Shaping an antibody against a bacterial peroxiredoxin

The target is a putative peroxiredoxin from bacteria, or possibly one domain of it. The binder is an antibody Fv, a pair of heavy and light variable domains.

Target sequence: MAKFLFVLSRGLEDPTRATRCMQLAHIARQEGHEVSIFLVDDGVVFAKKGMAENVVAPTGDEMNTYMDFLVQGKVPFYV

Starting antibody: VH: EVQLVQSGAEVKKPGESLKISCKGSGYTFTKSNIHWVRQAPGQRLEWMGSINAGNGYPAYNQKFKDRFVFSLDTSVSTAYLQISSLKAEDTAVYYCARLGSARRHYWGQGTTVTVSS VL: DIQMTQSPSSVSASVGDRVTITCSASQGIHGLLNWYQQKPGKAPKLLIYHANYLKSGVPSRFSGSGSGTDFTLTISSLQPEDFATYYCQYNYAGAKTFGGGTKLEIK

Folding the sequences together gives this model.
Amino acid sequence: MAKFLFVLSRGLEDPTRATRCMQLAHIARQEGHEVSIFLVDDGVVFAKKGMAENVVAPTGDEMNTYMDFLVQGKVPFYV
Amino acid sequence: EVQLVQSGAEVKKPGESLKISCKGSGYTFTKSNIHWVRQAPGQRLEWMGSINAGNGYPAYNQKFKDRFVFSLDTSVSTAYLQISSLKAEDTAVYYCARLGSARRHYWGQGTTVTVSS
Amino acid sequence: DIQMTQSPSSVSASVGDRVTITCSASQGIHGLLNWYQQKPGKAPKLLIYHANYLKSGVPSRFSGSGSGTDFTLTISSLQPEDFATYYCQYNYAGAKTFGGGTKLEIK
């Protein structure tokens, strides 16, 4: 078991990085690691309720697919 | 009330084209990702791909990257699936859907397409 | 490329029975698994998301379990309205893959 801090510095302008950050955090948590999220710079926009609602990477991958897991699992989000 | 309403059933001959519509209402259409799902008679559901209603960018399942085109008209909150050079194997029910979080999970009623000679 | 194997392909059971349907993935899918109910002529209806979370409005007799590659949908006490086909569906990296379905027939 390891402890990971995932840092997201991009906001609505970069749906790929935002989605990937949440995907990797979710996968690490599912593998039994302790996970927390740090929102910095443009990423702080996601601290506001609903801001991830329509974040979709060009591949069609949706940020909320992973973020919903993290929120339901009470993963800490720091700003 | 959120609704996805699809165009009516189609009967077509091989080689023809068709365009299925999916009109969204009860929510901000441009804040959605519209998915297309096919179900041939007696077969399982098949995900065809999606289109981001906010920017118009589609993502296709590799199986459906030929002859199938997703498009939008955001002025009327409508997504389209266009199928060209129809084959008998295209006979199916075609669904549009929002497949986001559980609270944003909605399906159209389906459009039955029959392709026969 | 992840394969989803759903079993059984069909099951016949009586009202009040406990029914179990399984779905296996060719590799770990990190709990990114939904269960759908589909009645004839109708669009699929989401029952379970994130492997074991019950969608609002779905009866509590439905439950989901599993992790890694193996997942289960359970109906604890079958009702007449549960006659339907059930699909598992994996959701990863934007891709959606449906299992082959299980047709539940009520005696």

The site combines helical residues, including His26, Ile27, Gln30, Glu53 and much of Asn64 to Gln72, with a loop running from Asn54 to Glu62. Antibody residues carry H: for heavy or L: for light, numbered sequentially along each chain, and residues without a prefix are the target's.

Every structure and verdict on binding here is computed, not measured. Each mutant is compared with the running best, initially the starting antibody.

H:Pro58 in CDR-H2 grazes the target's Pro58, while framework L:Tyr49 rests against Gln72 and hydrogen-bonds to it. Would one anticipate weaker binding with H:Pro58 to Gln and L:Tyr49 to Trp?

Prediction: Yes, weaker binding is anticipated. The glutamine finds no lasting partner, and the tryptophan lies against Asp68 and Phe69. The pose shifts, and H:Asn33 and H:His35 lose their hydrogen bonds to Glu62. That may be the cost, though either mutation could cause it.

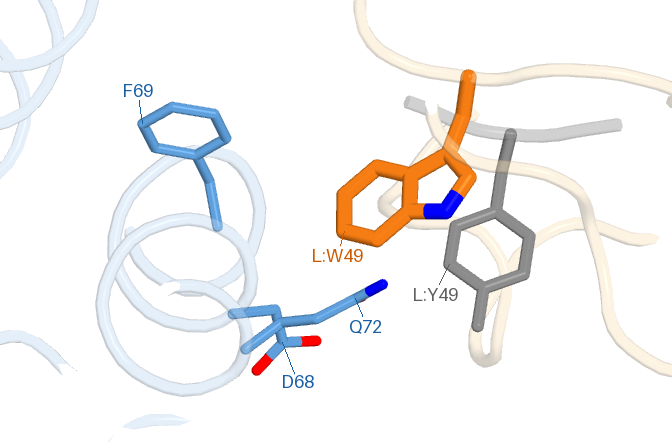
L:Tyr49 to Trp near Asp68, Phe69 and Gln72, with the old side chain gray, the new one orange and target residues blue. These views use one predicted model apiece and draw its polar contacts as dashes; a bond that most other predictions lack is treated as absent in the text.

L:Gly31 in CDR-L1 brushes Gln30 and Phe69. With L:Gly31 to Gln, does the binder become less sticky?

Prediction: Yes, much less sticky. No reliable bound arrangement emerges. Glycine has no side chain and bends unusually freely, so glutamine may crowd the helices or strain the loop.

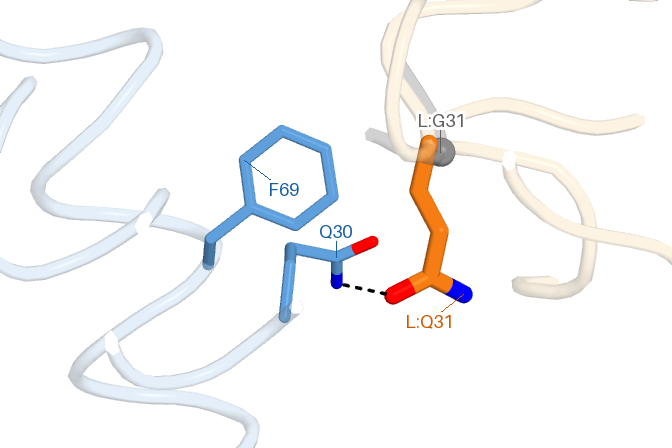
L:Gly31 to Gln, with Gln30 and Phe69.

Imagine changing only L:Tyr49 to Asp, replacing the ring that bonds to Gln72. How would affinity compare?

Prediction: Roughly unchanged. Aspartate hardly reaches Gln72. H:Ser101 and H:Arg104 pick up Asp68, while L:Ala93 loses a backbone bond to Tyr66. The tyrosine's contact appears dispensable, or is offset by these adjustments.

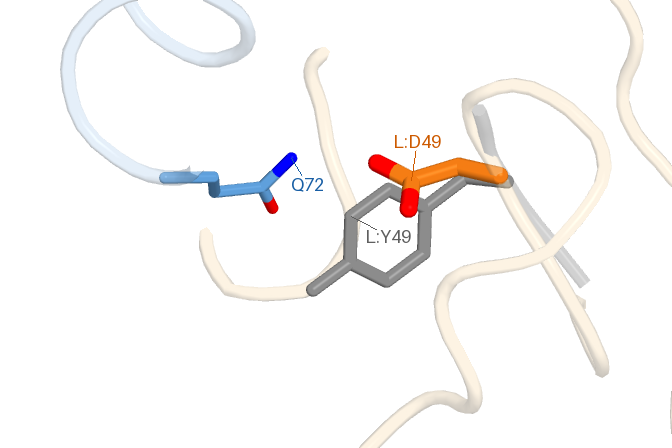
L:Tyr49 to Asp, with Gln72.

Would L:Gly31 to Tyr, placing a ring where glycine skims Gln30 and Phe69, strengthen the grip?

Prediction: No, it weakens the grip greatly. The complex cannot be modelled with confidence. Ring and flexible amide fare alike, suggesting a lack of room or a need for glycine's backbone.

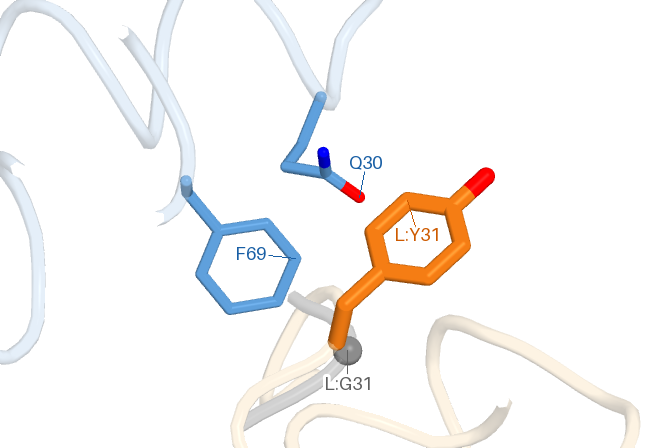
L:Gly31 to Tyr, laid onto the earlier design's pose, with Gln30 and Phe69.

L:His50 in CDR-L2 lies against Asp68 and Phe69 and hydrogen-bonds to Gln72. Would one anticipate weaker binding with L:His50 to Leu?

Prediction: Yes, far weaker, with no dependable placement on the target. Leucine offers neither a flat ring nor a polar group, and this partly charged patch may need both.

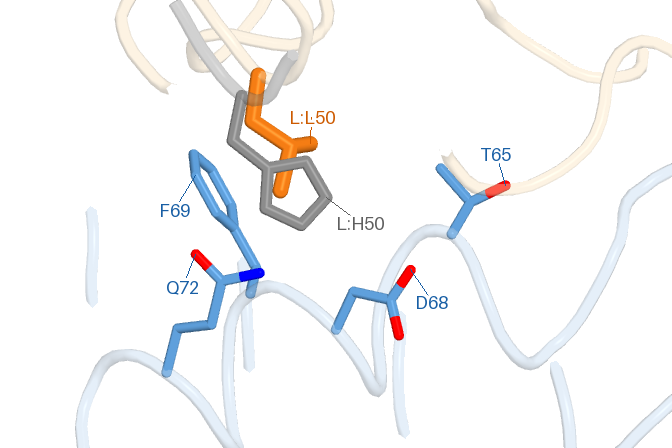
L:His50 to Leu, with Thr65, Asp68, Phe69 and Gln72.

H:Gly54 in CDR-H2 just reaches Asn54. With H:Gly54 to His, does the binder become less sticky?

Prediction: No, about equally sticky. Histidine makes no persistent contact, so it probably sits outside the interface.

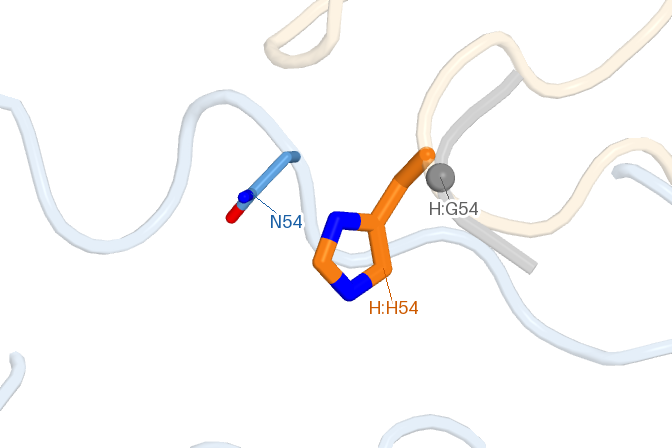
H:Gly54 to His, with Asn54.

L:Leu32 in CDR-L1 nestles against His26 and Tyr66. Imagine changing only L:Leu32 to Ser. How would affinity compare?

Prediction: Much lower affinity. The binding geometry becomes uncertain. Small, polar serine probably leaves a gap where leucine fills the space between two helices.

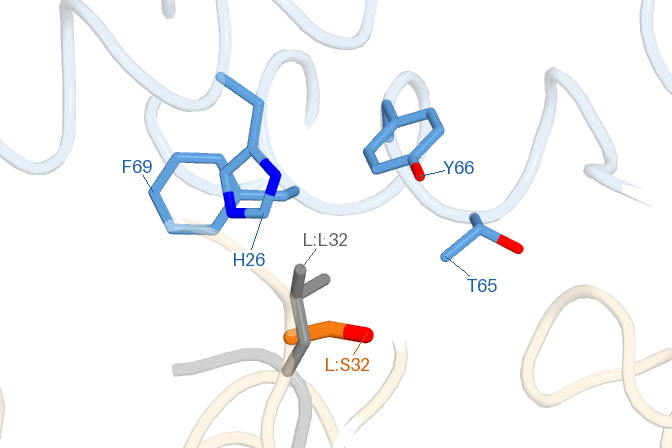
L:Leu32 to Ser, with His26, Thr65, Tyr66 and Phe69.

H:Asn52 in CDR-H2 lightly touches Asn54 and Val56, and L:Tyr49 bonds to Gln72. Would H:Asn52 to Ile with L:Tyr49 to Lys strengthen the grip?

Prediction: No, binding stays roughly where it was. Isoleucine meets Val56, and lysine forms a salt bridge with Asp68. Both pairings suit the chemistry, but they may only replace what is lost.

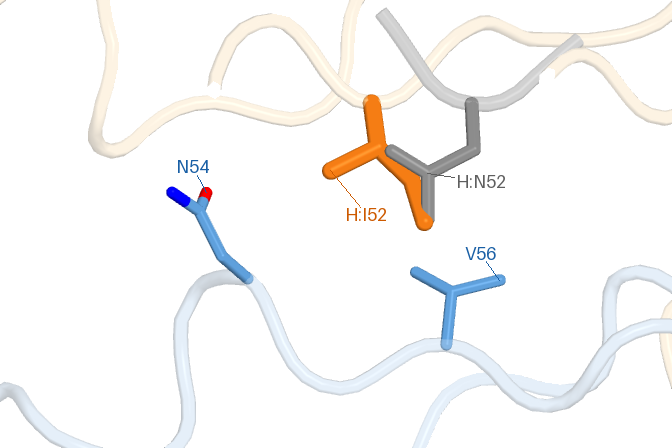
H:Asn52 to Ile, with Asn54 and Val56.

Would one anticipate weaker binding from L:Leu32 to Phe, which enlarges the side chain against His26 and Tyr66?

Prediction: Yes, weaker binding is anticipated, and no trustworthy pose is found. The penalty is smaller than with serine, suggesting that nonpolar bulk helps but leucine's size and shape fit best.

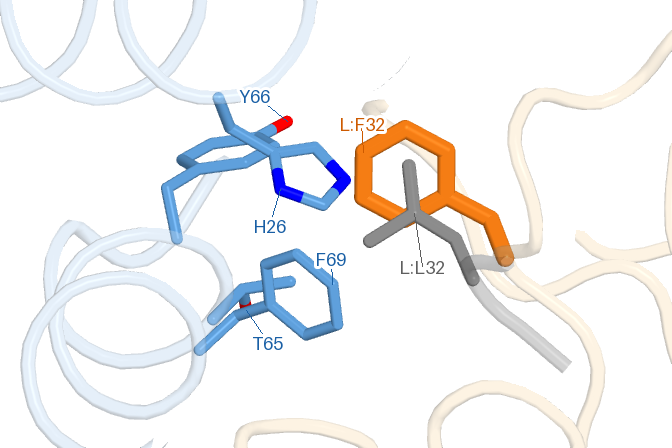
L:Leu32 to Phe, with His26, Thr65, Tyr66 and Phe69.

L:His30 in CDR-L1 leans on Ile27 and Gln30 and makes a backbone hydrogen bond to His26. With L:His30 to Tyr, does the binder become less sticky?

Prediction: No, it becomes much stickier, and this mutant is the new running best. Tyrosine keeps the same contacts, while L:Leu32 gains Thr65, and H:Ser101 and H:Arg104 engage Asp68. The larger ring may cover nonpolar Ile27 better. Those Asp68 contacts also appear with L:Tyr49 to Asp, so alone they hardly explain the gain.

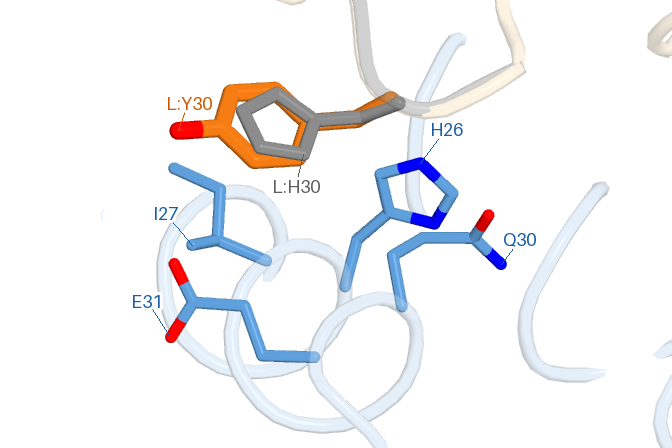
L:His30 to Tyr, with His26, Ile27, Gln30 and Glu31.

H:Asn33 in CDR-H1 touches Val56 and hydrogen-bonds to Glu62, while H:Arg104 in CDR-H3 forms salt bridges with Glu53 and Asp68. Imagine H:Asn33 to Pro with H:Arg104 to Glu. How would affinity compare?

Prediction: Comparable affinity. Proline keeps only Val56, glutamate sits near the similarly negative Glu53, and H:Ser101 loses its bond to Asp68. The contacts do not explain why this is tolerated.

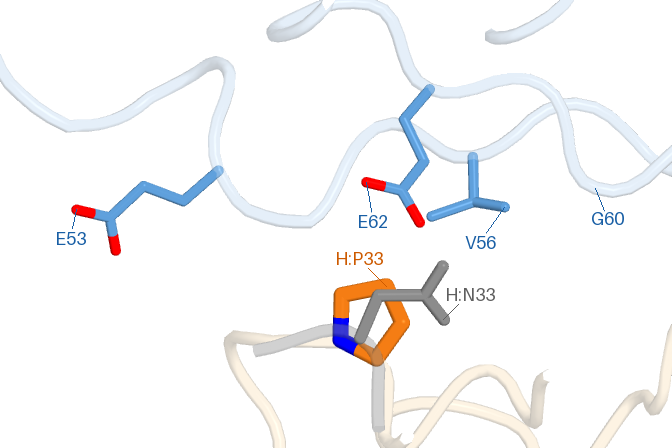
H:Asn33 to Pro, with Glu53, Val56, Gly60 and Glu62.

H:Ala59 in CDR-H2 skims Pro58, Thr59 and Gly60, while H:Gly100 in CDR-H3 has no regular partner. Would H:Ala59 to Tyr with H:Gly100 to Ser strengthen the grip?

Prediction: Yes, it strengthens binding, and both mutations join the running best. Tyrosine covers Thr59 and Gly60 and hydrogen-bonds to the Thr59 backbone. Serine bonds to Glu62 and, through its backbone, to Asn64. H:Asn33 and H:Asn52 settle against Asn54. Both new side chains plausibly fill unused space, but their contributions cannot be separated.

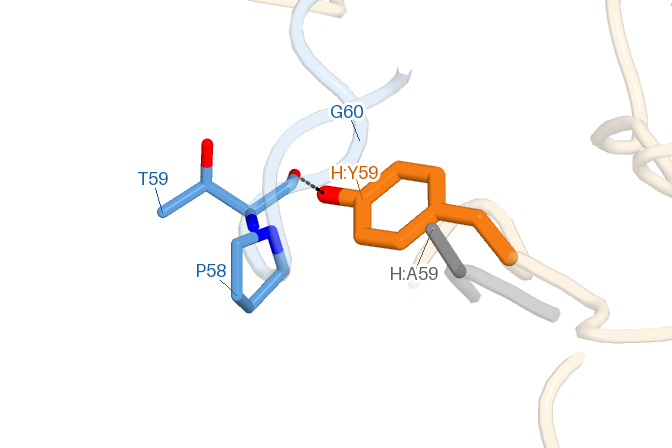
H:Ala59 to Tyr, with Pro58, Thr59 and Gly60.

H:Asn52 now hydrogen-bonds to both the side chain and backbone of Asn54, and H:Arg104 pairs with Glu53. Would one anticipate weaker binding with H:Asn52 to His and H:Arg104 to Tyr?

Prediction: Yes, far weaker. Histidine keeps the backbone bond and touches Val56, while tyrosine meets Glu53 without a salt bridge. Both positions tolerate other changes in earlier designs, so the newer Asn54 bonds or the bulk of these rings may matter.

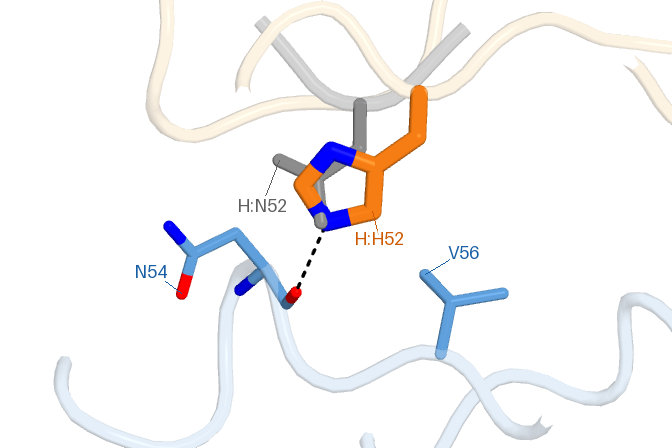
H:Asn52 to His, with Asn54 and Val56.

H:Arg98 in CDR-H3 forms a salt bridge with Glu53, and L:Gly31 brushes Gln30 and Phe69. With H:Arg98 to Ile and L:Gly31 to Glu, does the binder become less sticky?

Prediction: Yes, much less sticky. Isoleucine loses touch with the target, glutamate presses on Phe69, and H:Ser100 loses its Glu62 bond. Earlier results make replacing the glycine a likely cause, though the missing salt bridge may contribute.

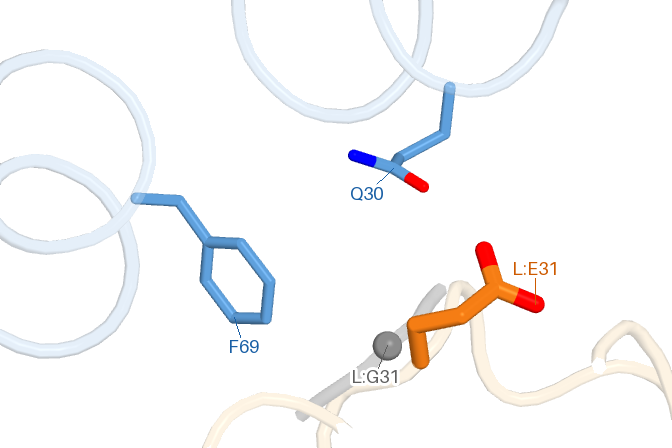
L:Gly31 to Glu, with Gln30 and Phe69.

H:Gly54 grazes Asn54, while H:Tyr59 covers Thr59 and Gly60 and bonds to the loop's backbone. Imagine H:Gly54 to Leu with H:Tyr59 to Leu. How would affinity compare?

Prediction: Much lower affinity. H:Leu54 adds little contact, H:Leu59 keeps only Gly60, and H:Asn33 and H:Asn52 loosen from Asn54. Losing the ring may be responsible, although H:Leu54 could also disturb its loop.

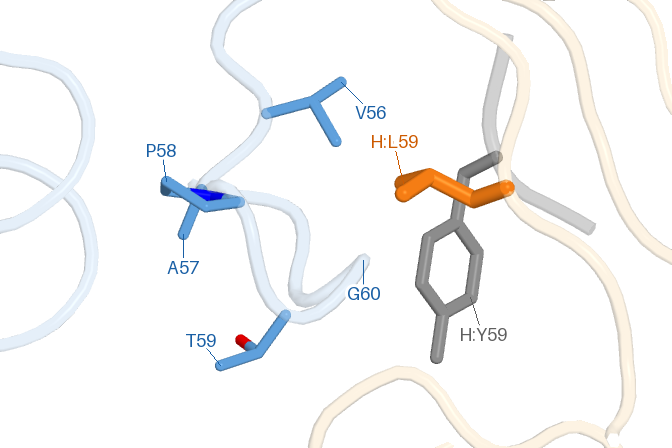
H:Tyr59 to Leu, with the loop from Val56 to Gly60.

H:Tyr59 lies along Thr59 and Gly60, and L:Tyr92 in CDR-L3 touches Tyr66. Would H:Tyr59 to His with L:Tyr92 to Ile strengthen the grip?

Prediction: No, binding stays about level. Histidine rests on Pro58 and Gly60 without the backbone bond, and isoleucine makes no lasting contact. This suggests that a flat ring at H:59 matters more than its hydrogen bond, and that L:Tyr92 contributes little.

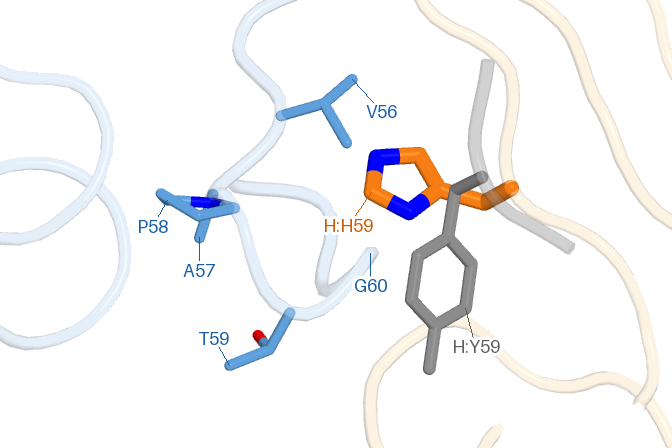
H:Tyr59 to His, with the loop from Val56 to Gly60.

H:Arg103 in CDR-H3 has no consistent target partner, and L:Asn91 in CDR-L3 just reaches Thr65. Would one anticipate weaker binding with H:Arg103 to Lys and L:Asn91 to Thr?

Prediction: No, one would anticipate better binding, and both mutations enter the running best. Threonine fits against Thr65, perhaps helped by its methyl group. Lysine sits near the similarly positive Lys49, which offers no obvious benefit, but neither mutation is tested alone.

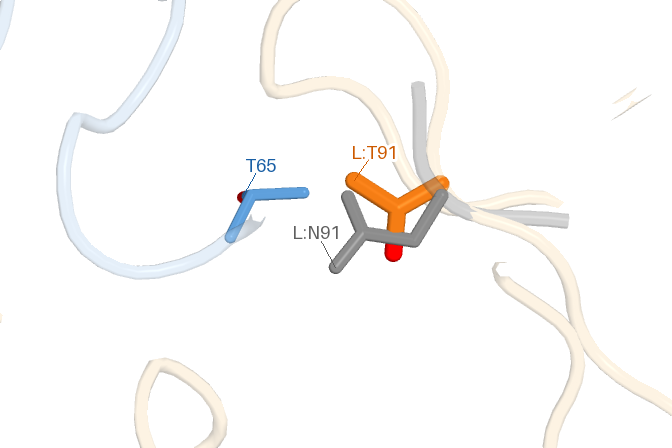
L:Asn91 to Thr, with Thr65.

H:Lys31 in CDR-H1 brushes Met51, Glu53 and Asn54, while L:Leu32 now sits against His26, Thr65 and Phe69. With H:Lys31 to Arg and L:Leu32 to Phe, does the binder become less sticky?

Prediction: Yes, much less sticky. Arginine meets Met51 and phenylalanine adds Tyr66, but L:Tyr30 loses Ile27 and its backbone bond to His26. The bigger ring probably displaces that neighbor, consistent with its earlier result, though arginine may share the blame.

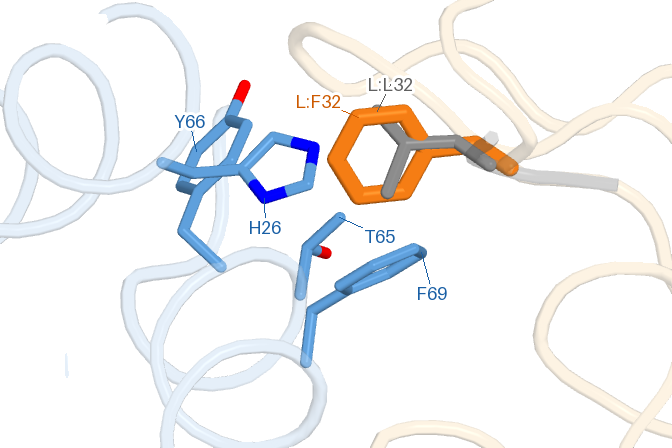
L:Leu32 to Phe, with His26, Thr65, Tyr66 and Phe69.

The best design overall carries L:His30 to Tyr, H:Ala59 to Tyr, H:Gly100 to Ser, H:Arg103 to Lys and L:Asn91 to Thr. It is predicted to bind far better than the start, with a confidently modelled interface.

Final antibody: VH: EVQLVQSGAEVKKPGESLKISCKGSGYTFTKSNIHWVRQAPGQRLEWMGSINAGNGYPYYNQKFKDRFVFSLDTSVSTAYLQISSLKAEDTAVYYCARLSSAKRHYWGQGTTVTVSS VL: DIQMTQSPSSVSASVGDRVTITCSASQGIYGLLNWYQQKPGKAPKLLIYHANYLKSGVPSRFSGSGSGTDFTLTISSLQPEDFATYYCQYTYAGAKTFGGGTKLEIK

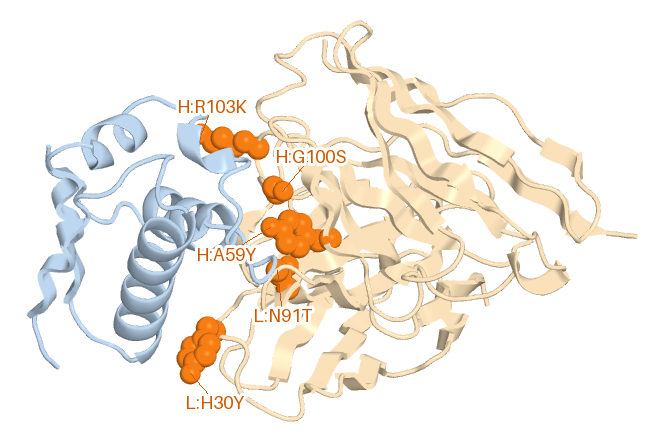
The whole final complex, with the target pale blue, the binder pale orange and side chains that differ from the start as orange spheres.

On the target's helices, the predictions favor a closely fitted light chain: tyrosine at L:30 over Ile27 and Gln30, glycine at L:31, leucine at L:32 against His26, Thr65 and Phe69, and histidine at L:50 beside Asp68 and Phe69. On the evidence of paired mutations, they also favor threonine at L:91 against Thr65, a ring at H:59 over the loop around Gly60, serine at H:100 for Glu62, asparagine at H:52 for Asn54 and arginine at H:98 for Glu53.

The predictions argue against adding a side chain at L:31, shrinking or enlarging L:32, and putting leucine at L:50 or, less certainly, H:59. They are more forgiving of aspartate or lysine at L:49 and isoleucine at L:92. Overall, they favor a good fit that preserves neighboring contacts, since a new contact or salt bridge does not by itself bring a predicted gain.